Changes to a minibinder against MepB

The target is the bacterial protein MepB.

Target sequence: MSPLLHDPASGHLPQDLLAAIQDAYVPAGMTVTTQAVREEESAEYGACRLGLDGREVVFRVAKTTPTKIGQFVTLWKRPTPGAEIAPLDGDDGVAIVVVSVADATHRGQFVFPRKTLLDKGVMSRAQQGGKRAIRVYPPWSKPVVQEAIRTQKWQLQYFLSLPLEVGTGQARIRQLFAA

Starting binder sequence: MIDYEVKEFDSFEDFSKFMNKVVKEFSEFTGVDLKKLSESELEAILLVEAFGDNGEISERNKKFLKEFIKEFKSKQ

Modelled complex:
Amino acid sequence: MSPLLHDPASGHLPQDLLAAIQDAYVPAGMTVTTQAVREEESAEYGACRLGLDGREVVFRVAKTTPTKIGQFVTLWKRPTPGAEIAPLDGDDGVAIVVVSVADATHRGQFVFPRKTLLDKGVMSRAQQGGKRAIRVYPPWSKPVVQEAIRTQKWQLQYFLSLPLEVGTGQARIRQLFAA
Amino acid sequence: MIDYEVKEFDSFEDFSKFMNKVVKEFSEFTGVDLKKLSESELEAILLVEAFGDNGEISERNKKFLKEFIKEFKSKQ
Repeated sequence: MSPLLHDPASGHLPQDLLAAIQDAYVPAGMTVTTQAVREEESAEYGACRLGLDGREVVFRVAKTTPTKIGQFVTLWKRPTPGAEIAPLDGDDGVAIVVVSVADATHRGQFVFPRKTLLDKGVMSRAQQGGKRAIRVYPPWSKPVVQEAIRTQKWQLQYFLSLPLEVGTGQARIRQLFAA
Repeated sequence: MIDYEVKEFDSFEDFSKFMNKVVKEFSEFTGVDLKKLSESELEAILLVEAFGDNGEISERNKKFLKEFIKEFKSKQ
């Protein structure tokens, strides 16, 4: 049983994050440089922030919805208390967004670097554009709409299967988090 | 599973029928209480859930979505 990272302001940390730290990130040589803290915004999607190797990581757990193939997750921020929500911005200091995904028999994570999220229009640039929520398509999702297939194609470039694949999984983590 | 690229609705009544199904299924499956969300939070969620990640929403459907959200929030 992995020890829980303490988070007195937001309660227990998501099990998917704890398991990834203990069984994937640390074994691959990464260091938690800022302890994970749950966020009130998007709390239903396991929202946390942490530091890995000195870089700020935003963490979310996606949810399956019956309306569409894939999994849904919110990625918005609230710039000040009481303000309207906004997309994450390329200047917010967020280096990586991790979206944890699972179904009954599969588990994994998308590890999206800031540059990719900017290039794909998920993060805003100077507060322009961006998306407040997205749908992710892990390998076990089988979209048939062309737009979703195209989205899955680029997202899978950033997919990490869990538990780690023997012999290649640690190199995969280092590759994904070096971006 | 709903597999569509773009839906245009001729009336708010047809739009509302579709969106009520989306809201019901989303709430039941995710456990998210949509009634607690602000209008902007609802818009963000329903846009992606109903119209997709990269799709632009037509001006007509945008107006229908805003009208739907106001009605949804006004009901107790």

Every structure and every effect on binding reported here comes from computation, not experiment.

Trial 1 makes three changes to the starting binder: I2K, V48Y and D53E. Loop residue Ile2 only grazes the target, Val48 in helix 2 rests against target Phe72, Ala133 and Arg135, and loop residue Asp53 hydrogen-bonds to target Lys131 and Tyr137. Predicted binding is essentially unchanged, and the changes are dropped. Lys2 stays peripheral, Tyr48 lies against target Lys131 and Ala133 with a backbone hydrogen bond to Lys68, and Glu53 shifts to target Glu147 and Thr151. Gains and losses may roughly cancel.

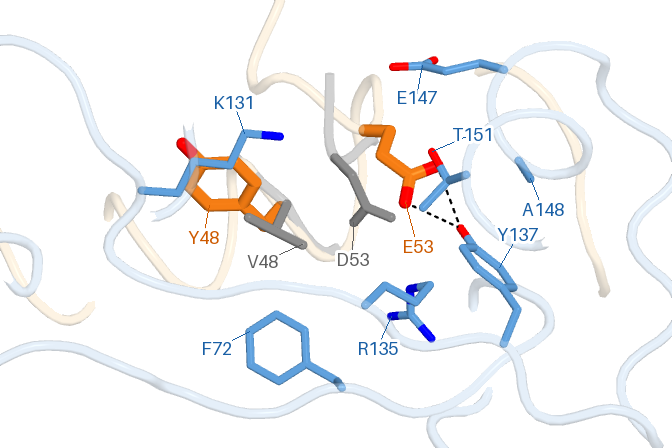
Changes D53E and V48Y with target residues including Phe72, Lys131 and Glu147; old side chains are gray, new ones orange and target residues blue. Each close-up shows one of several predicted models, with close polar atoms joined by dashes; the description keeps to bonds found in a majority of the models.

Trial 2 combines I2K with E25L and N54D. Glu25 in binder helix 1 lies against target Pro66, and loop residue Asn54 hydrogen-bonds to target Glu147. Predicted affinity stays about level, so the starting design remains. Lys2 again contributes little contact, Leu25 covers target Pro66 and Thr67, and Asp54 loses the hydrogen bond. Contacts also lost by binder Phe29 and Asp53 may offset the added packing.

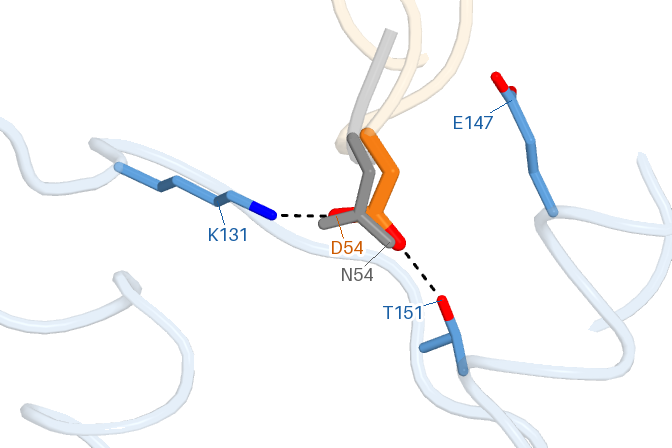
Change N54D with target Lys131, Glu147 and Thr151.

Trial 3 is E41K, in helix 2. Binder Glu41 sits against target Trp76 and Ile85 and forms a salt bridge with target Arg78, although the target's own Glu41 is close by. The variant is predicted to bind more weakly and is set aside. Lys41 keeps the packing and pairs with target Glu41, but now faces the positive target Arg78. Pairing with the arginine seems to matter more.

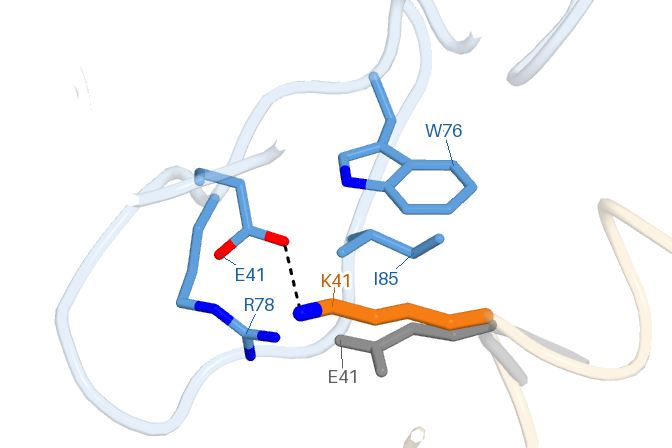
Change E41K with target Glu41, Trp76, Arg78 and Ile85.

Trial 4, D3N, alters the binder's N-terminal loop, where Asp3 touches target Val144 and Val145. Predicted binding is about the same, and Asp3 stays. Asn3 merely brushes target Val145, which suggests that the original contact adds little.

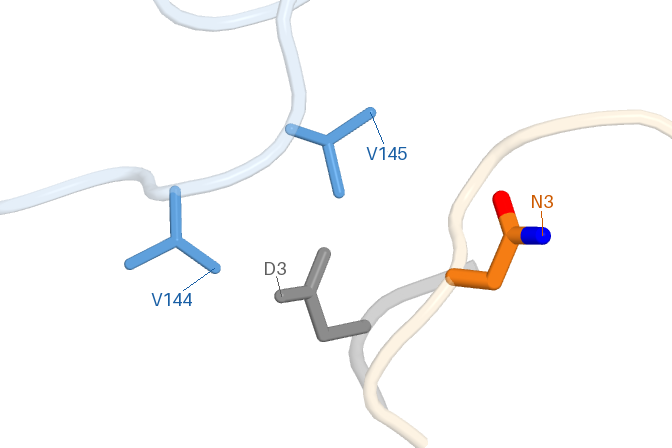
Change D3N with target Val144 and Val145.

Trial 5 pairs I45L with D53I. Ile45 in binder helix 2 meets the rings of target Phe72 and Trp76, while Asp53 hydrogen-bonds to target Lys131 and Tyr137. Predicted affinity decreases, and neither change is kept. Leu45 retains only target Phe72, and the nonpolar Ile53 loses the hydrogen bonds. Either loss could be responsible.

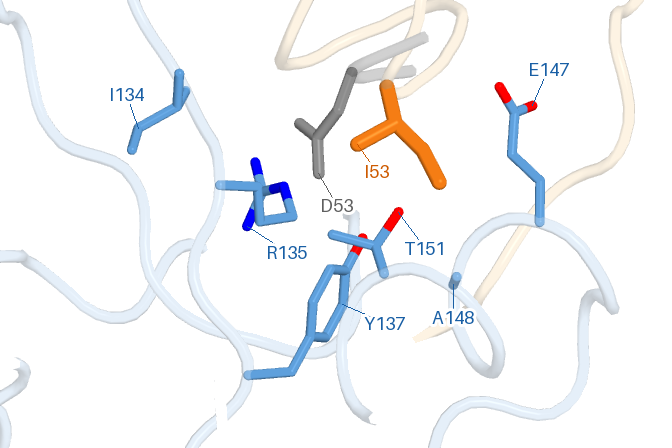
Change D53I with target residues including Arg135, Tyr137 and Glu147.

Trial 6, D3E, lengthens the acidic binder side chain that lies beside target Val144 and Val145. There is no clear shift in predicted binding, and the change is dropped. Glu3 has no lasting contact with the target, again suggesting that this contact is dispensable.

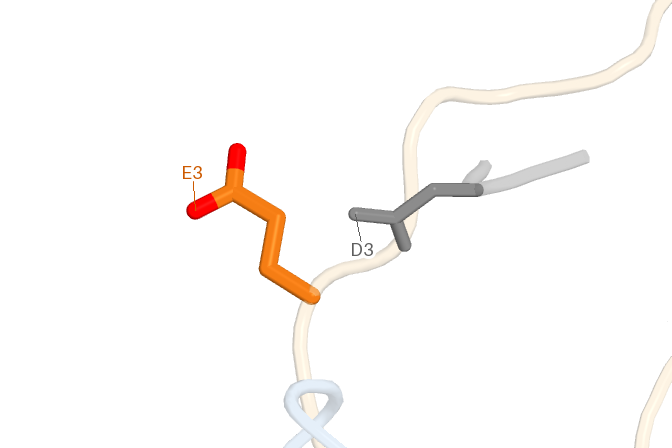
Change D3E, with the old binder laid onto the new pose and no target residue near enough to draw.

Trial 7 makes E5D and A44M. Binder loop residue Glu5 skims target Val145, and Ala44 in helix 2 sits against target Trp76 and Arg132. This design is predicted to bind worse and is discarded. Asp5 has no stable contact, while Met44 keeps alanine's partners. Elsewhere, binder Phe29 and Asp53 lose contacts and Glu49 gains a hydrogen bond. The bulkier methionine may nudge the binder out of position, but this trial cannot separate the changes.

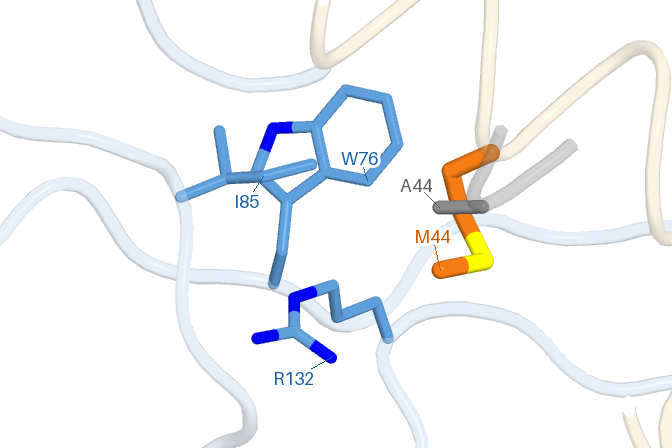
Change A44M with target Trp76, Ile85 and Arg132.

Trial 8 combines E25L, A50G and N54D. Binder Glu25 touches target Pro66, Ala50 in helix 2 grazes target Lys68, and Asn54 hydrogen-bonds to target Glu147. Predicted binding is improved, and this becomes the best design so far. Leu25 spans target Pro66 and Thr67, Gly50 remains marginal, and Asp54 has no settled partner. Binder Asp53 gains a salt bridge with target Lys131 and loses its hydrogen bond to Tyr137. Glycine may let the following loop resettle, although the comparison with trial 2 does not isolate it, since that variant also carries I2K.

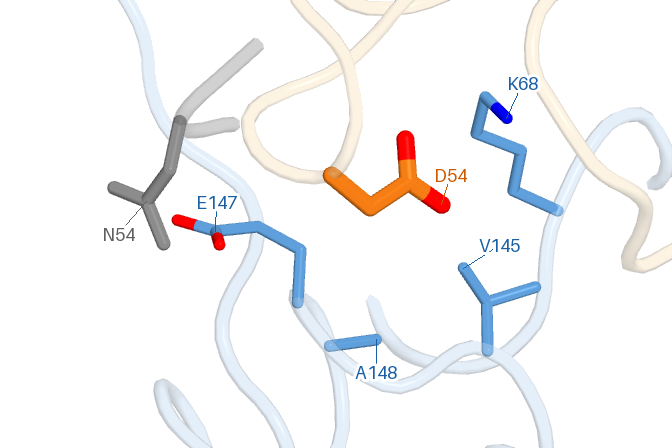
Change N54D with target Lys68, Val145, Glu147 and Ala148, the old binder laid onto the new pose.

Trial 9, E41H, replaces the binder glutamate that pairs with target Arg78 and leans on Trp76 and Ile85. Predicted affinity decreases sharply, so glutamate stays. His41 preserves the packing but forms no salt bridge. Together with trial 3, this points to the value of a negative charge here.

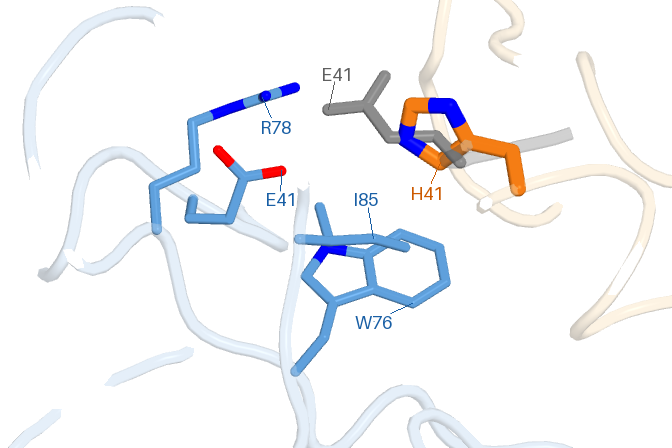
Change E41H with target Glu41, Trp76, Arg78 and Ile85.

Trial 10 makes V22N and V48I. Val22 in binder helix 1 scarcely reaches target Thr67, while Val48 nestles against target Phe72, Ala133, Ile134 and Arg135. The variant is predicted to bind much more weakly and is dropped. Asn22 stays marginal and Ile48 loses only target Ile134, so the contacts hardly explain so large an effect. A polar residue at position 22 might unsettle the binder's fold, or isoleucine might fit poorly.

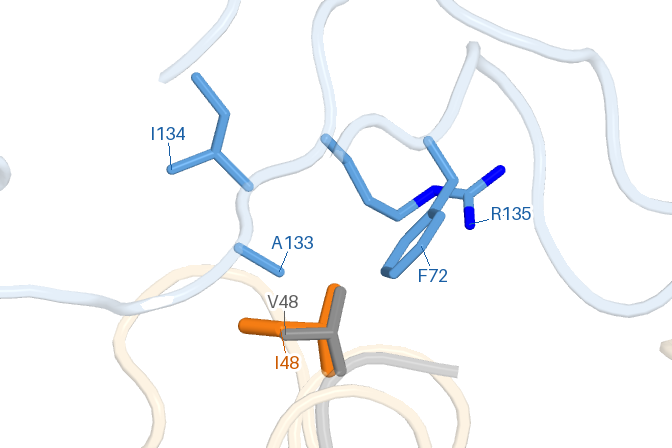
Change V48I with target Phe72, Ala133, Ile134 and Arg135.

Trial 11 pairs E41D with V48G, in helix 2. Binder Glu41 bridges to target Arg78, and Val48 covers target Phe72 and the strand from Ala133 to Arg135. Predicted binding is greatly reduced, and both changes are discarded. No reliable bound structure emerges, so the new contacts are unknown. Aspartate may be too short for the salt bridge, and glycine removes a nonpolar side chain, but neither is tested alone.

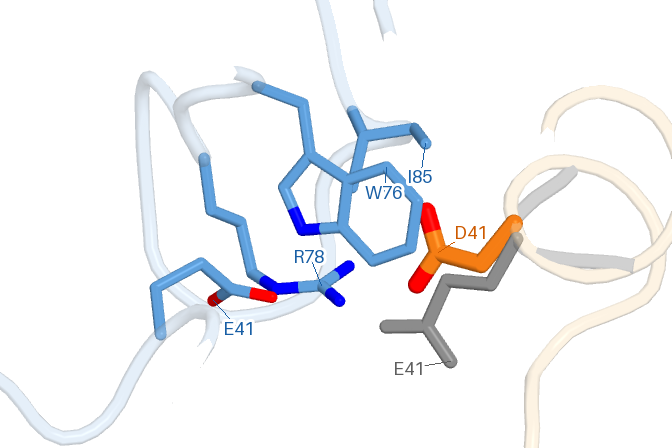
Change E41D with target Glu41, Trp76, Arg78 and Ile85, the variant laid onto the earlier design's pose.

Trial 12 is F26I, in helix 1, where binder Phe26 contacts target Thr65 and Phe72. Predicted affinity is roughly unchanged, and Phe26 is retained. Ile26 loses that packing and only brushes target Thr67, so the ring appears not to be essential.

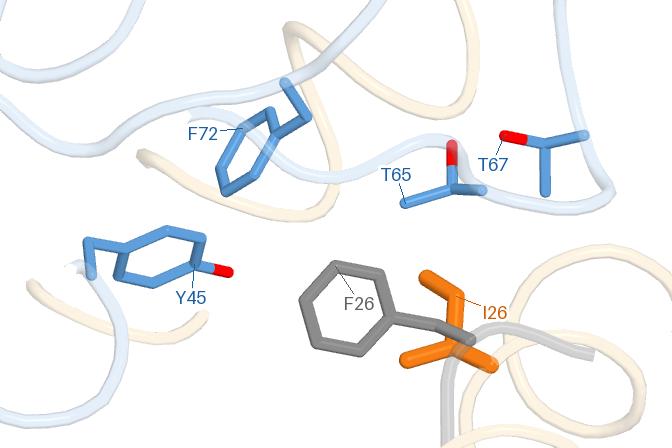
Change F26I with target Tyr45, Thr65, Thr67 and Phe72.

Trial 13 makes E5D alone, at the binder loop position that skims target Val145. The design is predicted to bind about as well as before, and the change is not kept. Asp5 makes the same faint contact, while binder Met1 loses its packing. This suggests that A44M causes the decline in trial 7, although the parent design differs.

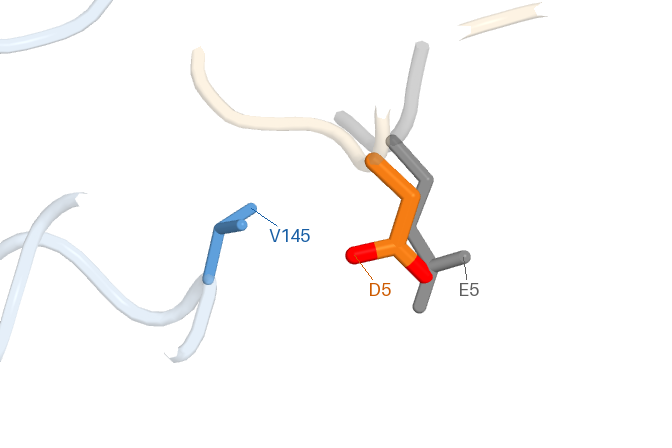
Change E5D with target Val145.

Trial 14 is F29S, in helix 1, where binder Phe29 now rests on target Pro66. The variant is predicted to bind more tightly and becomes the best design so far. Ser29 touches the same proline, so the contacts do not explain the gain. A small polar side chain may simply sit more easily against this target loop.

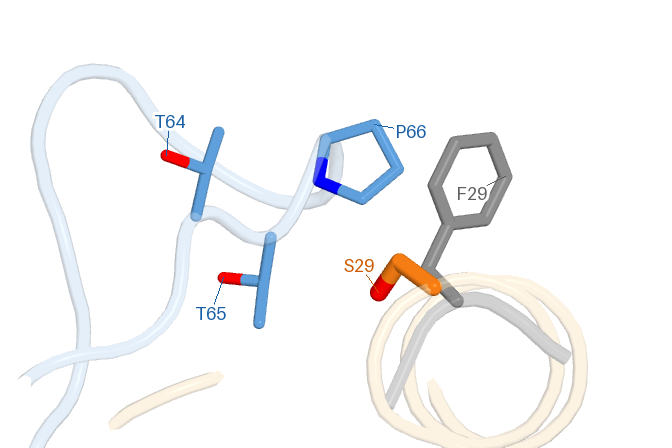
Change F29S with target Thr64, Thr65 and Pro66.

Trial 15 combines G50A, which restores the starting alanine, with D53S. Binder Gly50 grazes target Lys68. Asp53 forms a salt bridge with target Lys131, touches Ile134 and hydrogen-bonds to the backbone of Arg135. Predicted affinity increases, and both changes are kept. Ala50 and Ser53 make only faint contacts, but binder Asp54 now lies against target Lys131 and Arg132 and hydrogen-bonds to the latter's backbone. The loop may benefit from presenting a different aspartate to this basic patch, though neither change can take the credit alone.

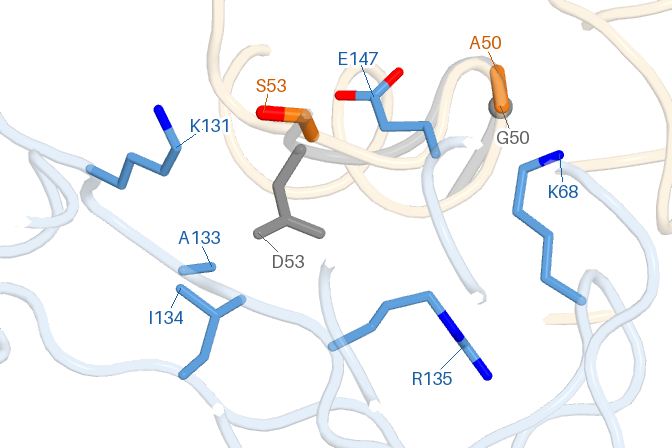
Changes D53S and G50A with target residues including Lys68, Lys131, Arg135 and Glu147.

The design from trial 15 is the best overall. It carries E25L, F29S, D53S and N54D, has a confidently modelled interface, and is predicted to bind far more tightly than the starting binder.

Final binder sequence: MIDYEVKEFDSFEDFSKFMNKVVKLFSESTGVDLKKLSESELEAILLVEAFGSDGEISERNKKFLKEFIKEFKSKQ

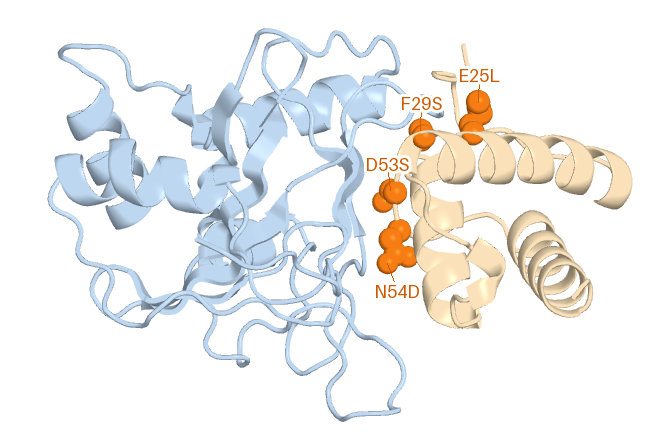
The final complex, with the target pale blue, the binder pale orange and the side chains that differ from the start as orange spheres.

The predictions favor an interface carried by binder helix 2. Position 41 prefers glutamate, paired with target Arg78. Small Ala44 fits against target Trp76 and Arg132, while nonpolar Ile45 and Val48 together cover target Phe72, Trp76 and the strand from Ala133 to Arg135. Binder Glu43 and Glu49, never varied here, form salt bridges with target Arg132 and Arg135 respectively, and loop residue Asp54 also pairs with target Arg132. On helix 1, facing target Pro66, the predictions favor serine over phenylalanine at position 29. Binder Leu25, Ser53 and Asp54 are supported only in combination with other changes, and positions 3, 5 and 26 tolerate the replacements tried.

The predictions argue most clearly against lysine or histidine at binder position 41, and probably against methionine at 44. They also disfavor I45L with D53I, V22N with V48I, and E41D with V48G, though the share of each change within those pairs is unresolved.